Designing a minibinder for a DUF2283 domain-containing protein

How can a small helical protein grip a surface where charged and greasy side chains lie side by side? This site on the DUF2283 domain-containing protein of Methanobacterium paludis mixes acids, arginines and hydrophobic residues on its strands, with tyrosines on a neighboring loop.

Target sequence: MVLSMKKSNVELSFDMDYDYDYQNDSLFLYITDDYDYKRSLRLDNDLILDFDESNVPVAMEILHASKRFNTARLNLRKPLGLNMNIEIGKDYIRIKAAFNINIRNKPTPLELNAEGENSINLPSCATHFAAVA

Starting binder, 72 residues: MSEIINLLRRLLARHKIQKIIFKSQADEIYELVEKEDISDEELREKIKDLLKEMIDSGFEKAKVILEILEEQ

Predicted structure:
Amino acid sequence: MVLSMKKSNVELSFDMDYDYDYQNDSLFLYITDDYDYKRSLRLDNDLILDFDESNVPVAMEILHASKRFNTARLNLRKPLGLNMNIEIGKDYIRIKAAFNINIRNKPTPLELNAEGENSINLPSCATHFAAVA
Amino acid sequence: MSEIINLLRRLLARHKIQKIIFKSQADEIYELVEKEDISDEELREKIKDLLKEMIDSGFEKAKVILEILEEQ
Repeated sequence: MVLSMKKSNVELSFDMDYDYDYQNDSLFLYITDDYDYKRSLRLDNDLILDFDESNVPVAMEILHASKRFNTARLNLRKPLGLNMNIEIGKDYIRIKAAFNINIRNKPTPLELNAEGENSINLPSCATHFAAVA
Repeated sequence: MSEIINLLRRLLARHKIQKIIFKSQADEIYELVEKEDISDEELREKIKDLLKEMIDSGFEKAKVILEILEEQ
């Protein structure tokens, strides 16, 4: 993880892991470093962002993940990789995630795009998350 | 029934501090389930009550979980 402290652009990069709860169809994405949970924000019906003591996004819960990605739950058990970007601006939070799965030996990209309001005035920042299966 | 109890287990597994704070109340629920000494309706209400206590303590994620439980 590298933290940039330049005043005009704060960019963070984390290694992440995931945990898919097949029974509840919930996909939990979290940084591999230890973090101290502080608060959560529900961006929409299916997305919950978790933040640490410094208001850095450190985890995300995707509810009804198979429906959100329009795929069978079995396909979410063994992803090939994940890249996610979370952008926090003054008035918005934007998420772009790409989740690669293997369907019948064919790599298939799944995309998630979401946007919500920065209703709690989080500091502006851009965070990149990457996981390798 | 098992889906409801798994929601609680997963919530607490993700949040160490809340797992410690609410351990006694959660363990009481788990024991009732293990002994088959609780109906599905009673279990649902006990879990909702615990989630409400968590919300009152400032654990905002419990509010989202409660909404999910009530949507079922």

All structures and changes in binding described here are computed, and none has been checked by measurement. Each design makes one swap in the current lead, initially the starting binder, and only predicted improvements are carried forward.

Would E67D, in helix 4, leave the binder holding the target any differently from the current lead?

Prediction: Yes, more weakly. Binder Glu67 only grazes target Arg42. Aspartate keeps the charge with less reach, which may matter, but the variant has no reliable modelled position.

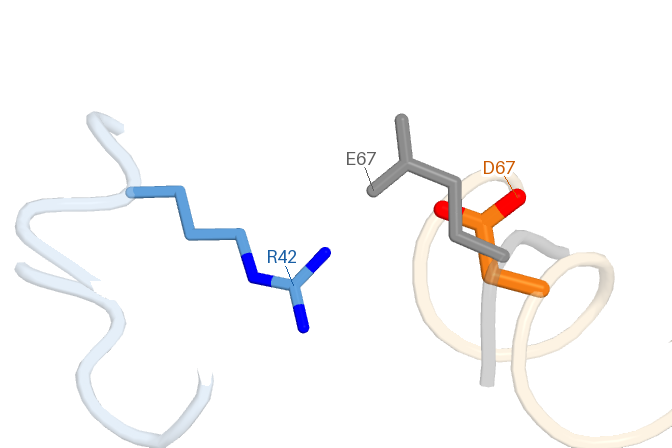
E67D overlaid on the earlier pose near target Arg42, with the old side chain gray, the new one orange and the target blue. Here and below, any dashes link polar atoms that lie close in one sampled model; a bond that most other predictions lack is treated as absent in the text.

Does I68M, in helix 4, disrupt association with the target?

Prediction: Yes, association weakens. Binder Ile68 lightly touches target Leu63. Flexible methionine may fit less well than branched isoleucine, though its placement is uncertain.

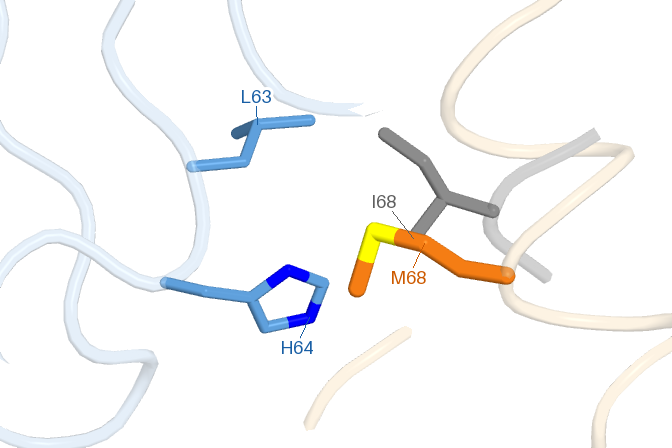
I68M with target Leu63 and His64.

Is R10G, in helix 1, a gain or a loss for binding?

Prediction: Seemingly neither. Binder Arg10 forms salt bridges with target Asp21 and Glu61 and a hydrogen bond with Ser26. Glycine merely brushes target Asp21 and Asn24, while binder Val64 gains contact with target Ser40. The contacts do not explain why losing so much costs so little.

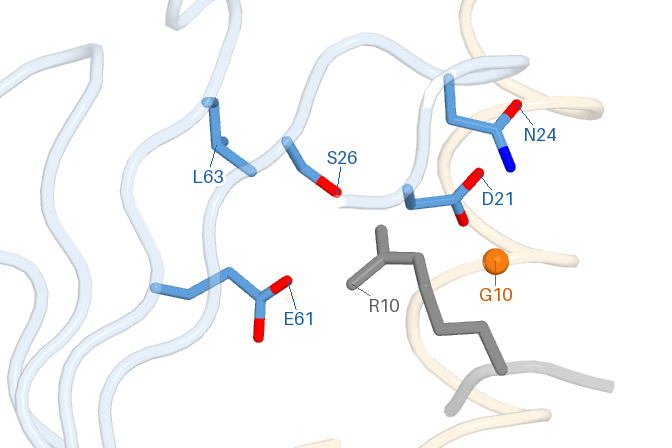
R10G with target Asp21, Asn24, Ser26 and Glu61.

Does H15I, in the loop after helix 1, leave the target bound more firmly?

Prediction: No, less firmly. Binder His15 rests against target Tyr37, whereas the isoleucine variant cannot be placed with confidence. This position may prefer a polar side chain.

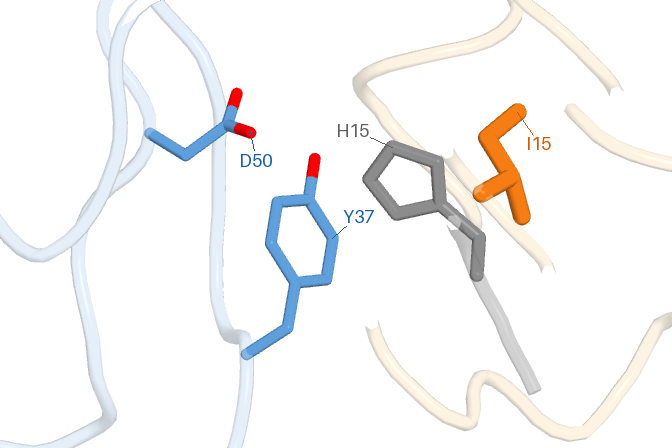
H15I with target Tyr37 and Asp50.

Would passing over E67L, in helix 4, mean missing a better binder?

Prediction: No, binding declines. Leucine removes the negative charge near target Arg42, and no dependable pose emerges. Since aspartate also loses, glutamate's length and charge may both count.

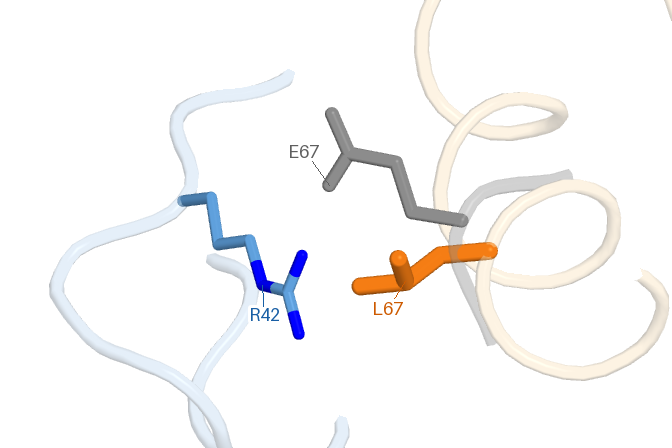
E67L overlaid on the earlier pose near target Arg42.

Would L11F, in helix 1, change how the binder holds the target?

Prediction: Yes, it holds more strongly. Binder Leu11 has no consistent target contact, but phenylalanine lies against target Glu61. The larger ring probably spans a gap that leucine cannot. This design becomes the current lead.

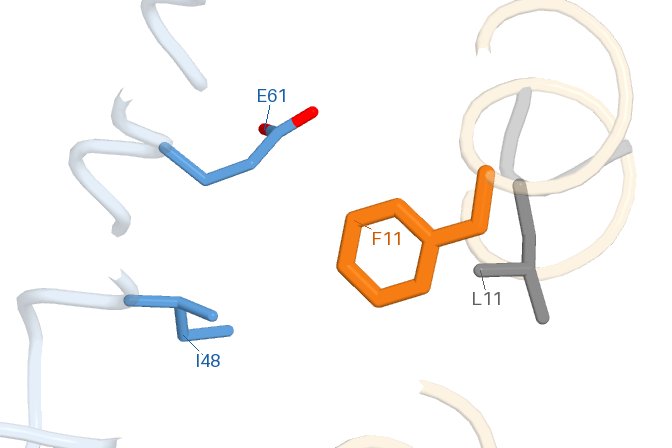
L11F with target Ile48 and Glu61.

Does K61Q, in helix 4, disrupt association?

Prediction: Yes, severely. Binder Lys61 forms a salt bridge with target Asp50, touches Ser40 and hydrogen-bonds through its backbone to Tyr37. Neutral glutamine cannot keep the salt bridge, a likely cause, although its own contacts are unresolved.

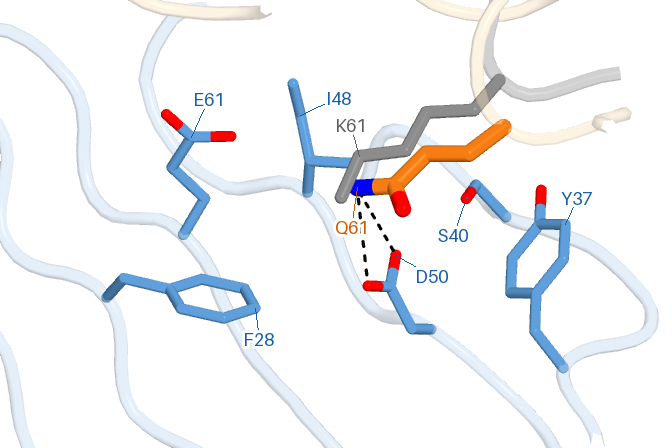
K61Q with target Tyr37, Ser40, Asp50 and Glu61.

Is I68V, in helix 4, a gain or a loss?

Prediction: Seemingly a large loss. Binder Ile68 now leans on target Arg42, while the valine variant finds no convincing placement. Together with methionine's result, this suggests that isoleucine's particular size and shape matter.

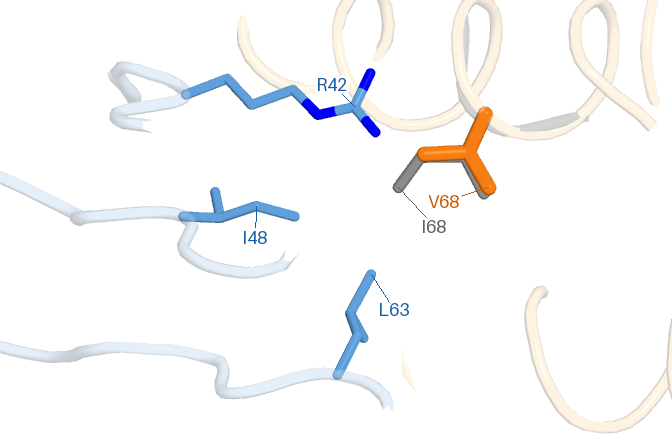
I68V overlaid on the earlier pose near target Arg42, Ile48 and Leu63.

Does E3L, in helix 1, leave the target held more firmly than the current lead does?

Prediction: Yes, far more firmly. Binder Glu3 scarcely reaches target Asn24. Leucine nestles against target Asn24 and Leu63, and its backbone hydrogen-bonds to Asn24. A hydrocarbon plausibly suits that nonpolar neighbor better than a carboxylate does. Elsewhere, binder His15 gains a hydrogen bond to target Tyr35, and helix 4 trades some contacts. This design becomes the current lead, retaining L11F.

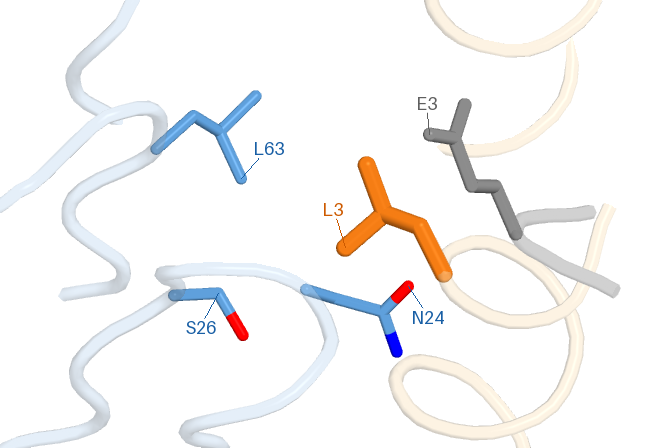
E3L with target Asn24, Ser26 and Leu63.

Would skipping R10L, in helix 1, mean missing a better binder?

Prediction: No, binding declines. Here binder Arg10 pairs with target Asp19 and Glu61, hydrogen-bonds to Ser26 and lies against Phe28. Leucine only skims target Asp19. Since glycine is tolerated in the starting binder, arginine may matter more in this lead, or a greasy group may sit poorly among the acids.

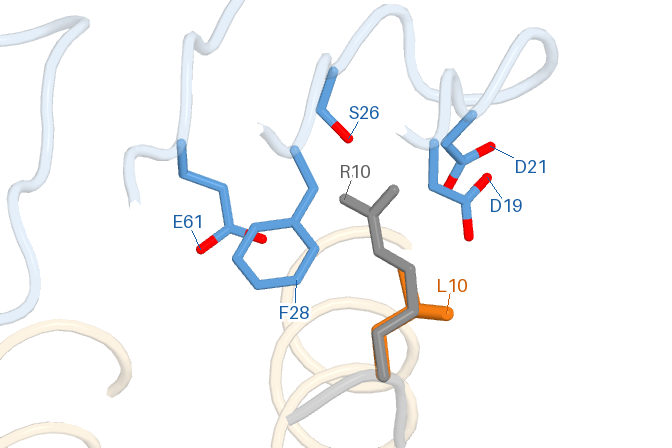
R10L with target Asp19, Ser26, Phe28 and Glu61.

Would Q18N, in helix 2, make the design bind any differently?

Prediction: Yes, more weakly. Binder Gln18 just reaches target Tyr37, and the shorter asparagine makes no lasting contact. Despite new contacts elsewhere, binder His15 loses its hydrogen bond to target Tyr35, which may contribute.

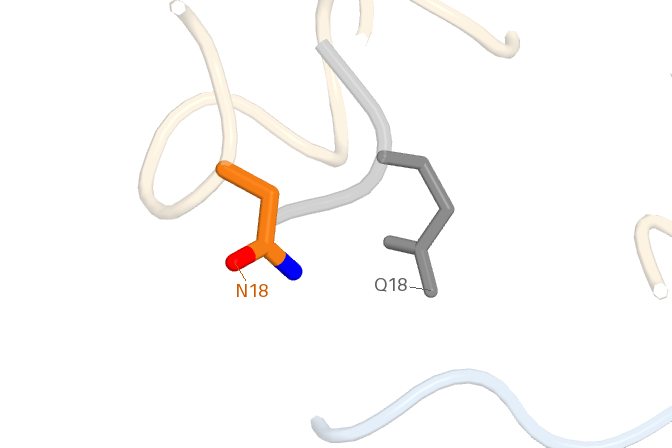
Q18N with the old binder overlaid on the new pose and no target residue close enough to draw.

Does K61A, in helix 4, disrupt the binder's association with the target?

Prediction: Yes, greatly. In this lead, binder Lys61 bridges target Asp50 and Glu61. Alanine touches target Tyr37 but offers those acids nothing, again pointing to the lost charge.

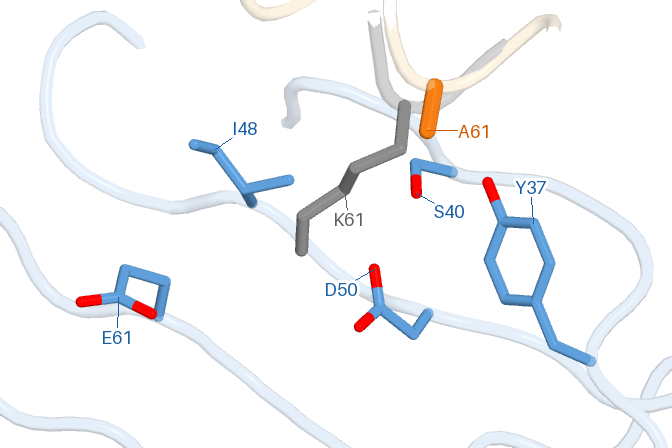
K61A with target Tyr37, Asp50 and Glu61.

Is K61T, at the same position, a gain or a loss?

Prediction: Seemingly a large loss. Threonine hydrogen-bonds to target Tyr37 and contacts Arg39, but lysine's salt bridges are gone and helix 1 contacts shift. Neutral contacts apparently cannot replace a long, positive side chain here.

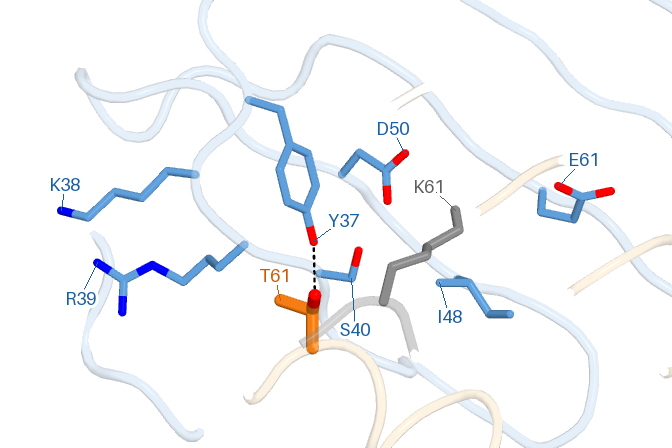
K61T with target Tyr37, Arg39, Asp50 and Glu61.

Does E71L, in helix 4, leave the target bound more firmly?

Prediction: No, about as firmly. Binder Glu71 gives up a salt bridge with target Arg42, and leucine settles against target Asn45. Binder Arg10 also loses polar contacts, but added packing along helix 4 may compensate. The swap is not kept.

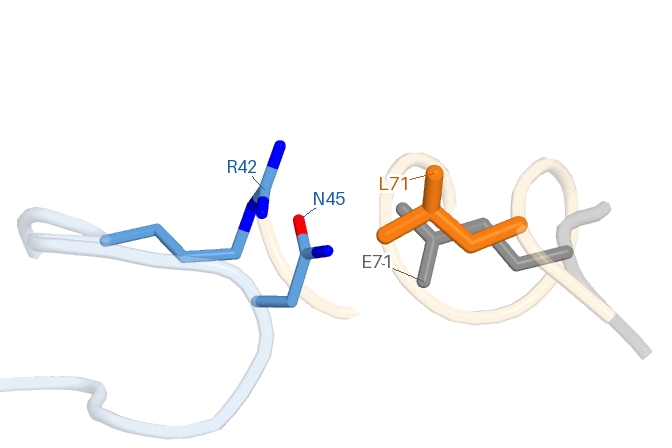
E71L with target Arg42 and Asn45.

Would leaving out E60D, in helix 4, mean missing a better binder?

Prediction: No, it binds about the same. Both acids rest against target Arg39, so length seems unimportant here. The current lead keeps glutamate.

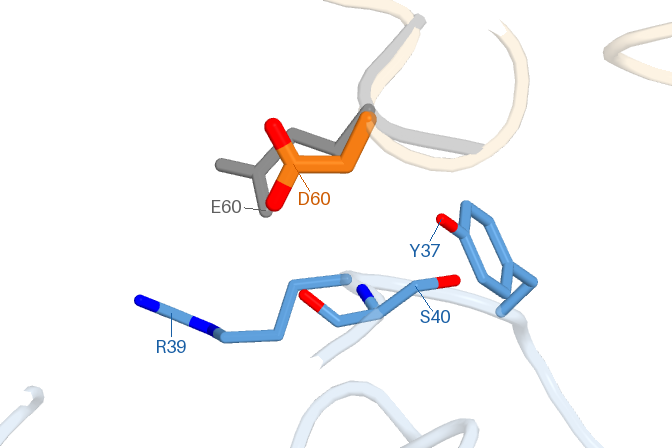
E60D with target Tyr37, Arg39 and Ser40.

Would H15N, in the loop after helix 1, make the design bind any differently?

Prediction: Yes, more strongly. Asparagine keeps histidine's hydrogen bond and packing with target Tyr35 but releases Tyr37. Binder Arg14 gains hydrogen bonds to the backbone of target Ile31 and Asp33, while binder Arg10 loses its salt bridge to target Asp19. The smaller polar residue may let the loops fit together better. This design becomes the current lead.

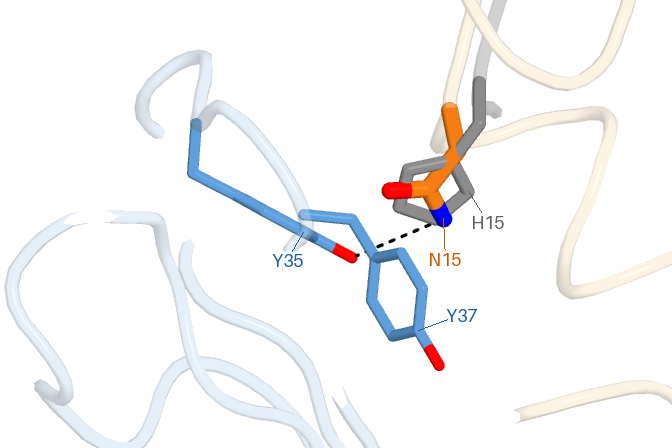
H15N with target Tyr35 and Tyr37.

Does L69E, in helix 4, disrupt association?

Prediction: Yes, association weakens. Neither residue steadily touches the target, yet binder Asn15 loses its hold on target Tyr35 as other contacts rearrange. The effect is presumably indirect, perhaps because the charge unsettles the binder's own packing.

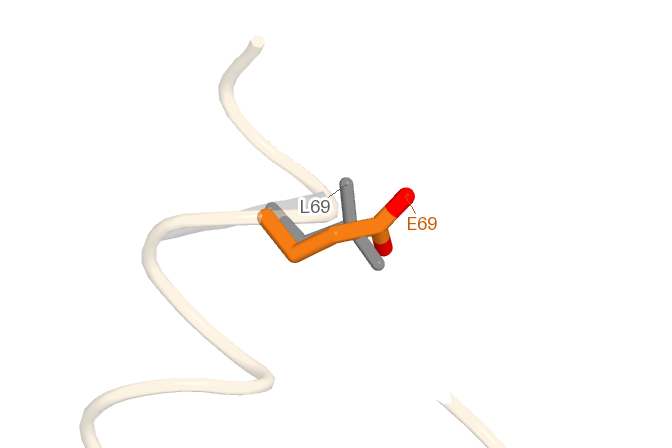
L69E, with no target residue close enough to draw.

Is N6S, in helix 1, a gain or a loss?

Prediction: Seemingly a wash. Both side chains hydrogen-bond to target Asp21, so serine appears to do the same job, although binder Lys61 loses its salt bridge to target Glu61. The swap is not kept.

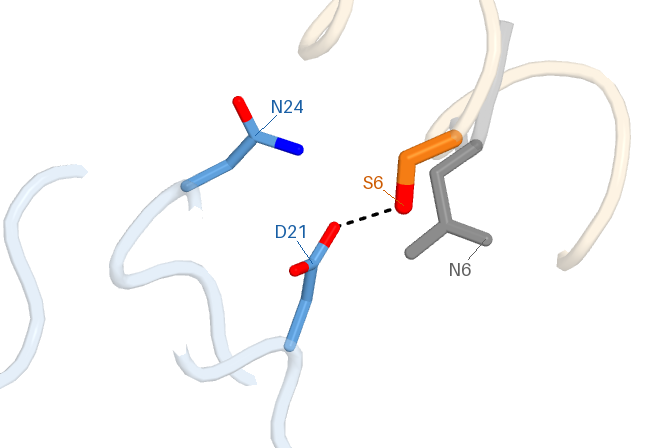
N6S with target Asp21 and Asn24.

The best design overall carries L11F, E3L and H15N. Its interface is modelled with confidence, and it is predicted to bind far better than the starting binder.

Final sequence: MSLIINLLRRFLARNKIQKIIFKSQADEIYELVEKEDISDEELREKIKDLLKEMIDSGFEKAKVILEILEEQ

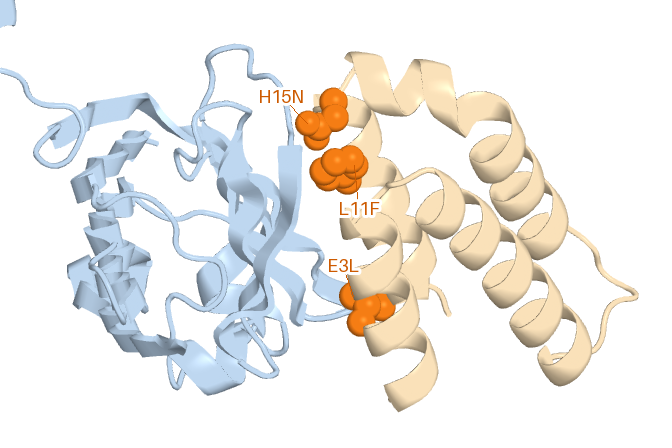
The final complex, with the target pale blue, the binder pale orange and the side chains changed by E3L, L11F and H15N as orange spheres.

The predictions favor a binder that answers the target's acids with long, positive side chains. Binder Lys61, facing target Asp50 and Glu61, is the clearest case, while binder Arg10 and Arg14 combine polar bonds with packing against aromatic rings. They also favor hydrophobic bulk in helix 1, with Leu3 beside target Asn24 and Phe11, in the final model, against target Tyr37. Binder position 15 does best with a compact hydrogen-bonding partner for target Tyr35, and position 18 with glutamine's reach. In helix 4, the models prefer Glu67 opposite target Arg42 and Ile68 against target Leu63.

Binder positions 6, 60 and 71 tolerate the swaps tried. The predictions argue against neutralizing Lys61, putting greasy side chains at 10, 15 or 67, shortening 18 or 67, reshaping Ile68, and placing an acid at 69.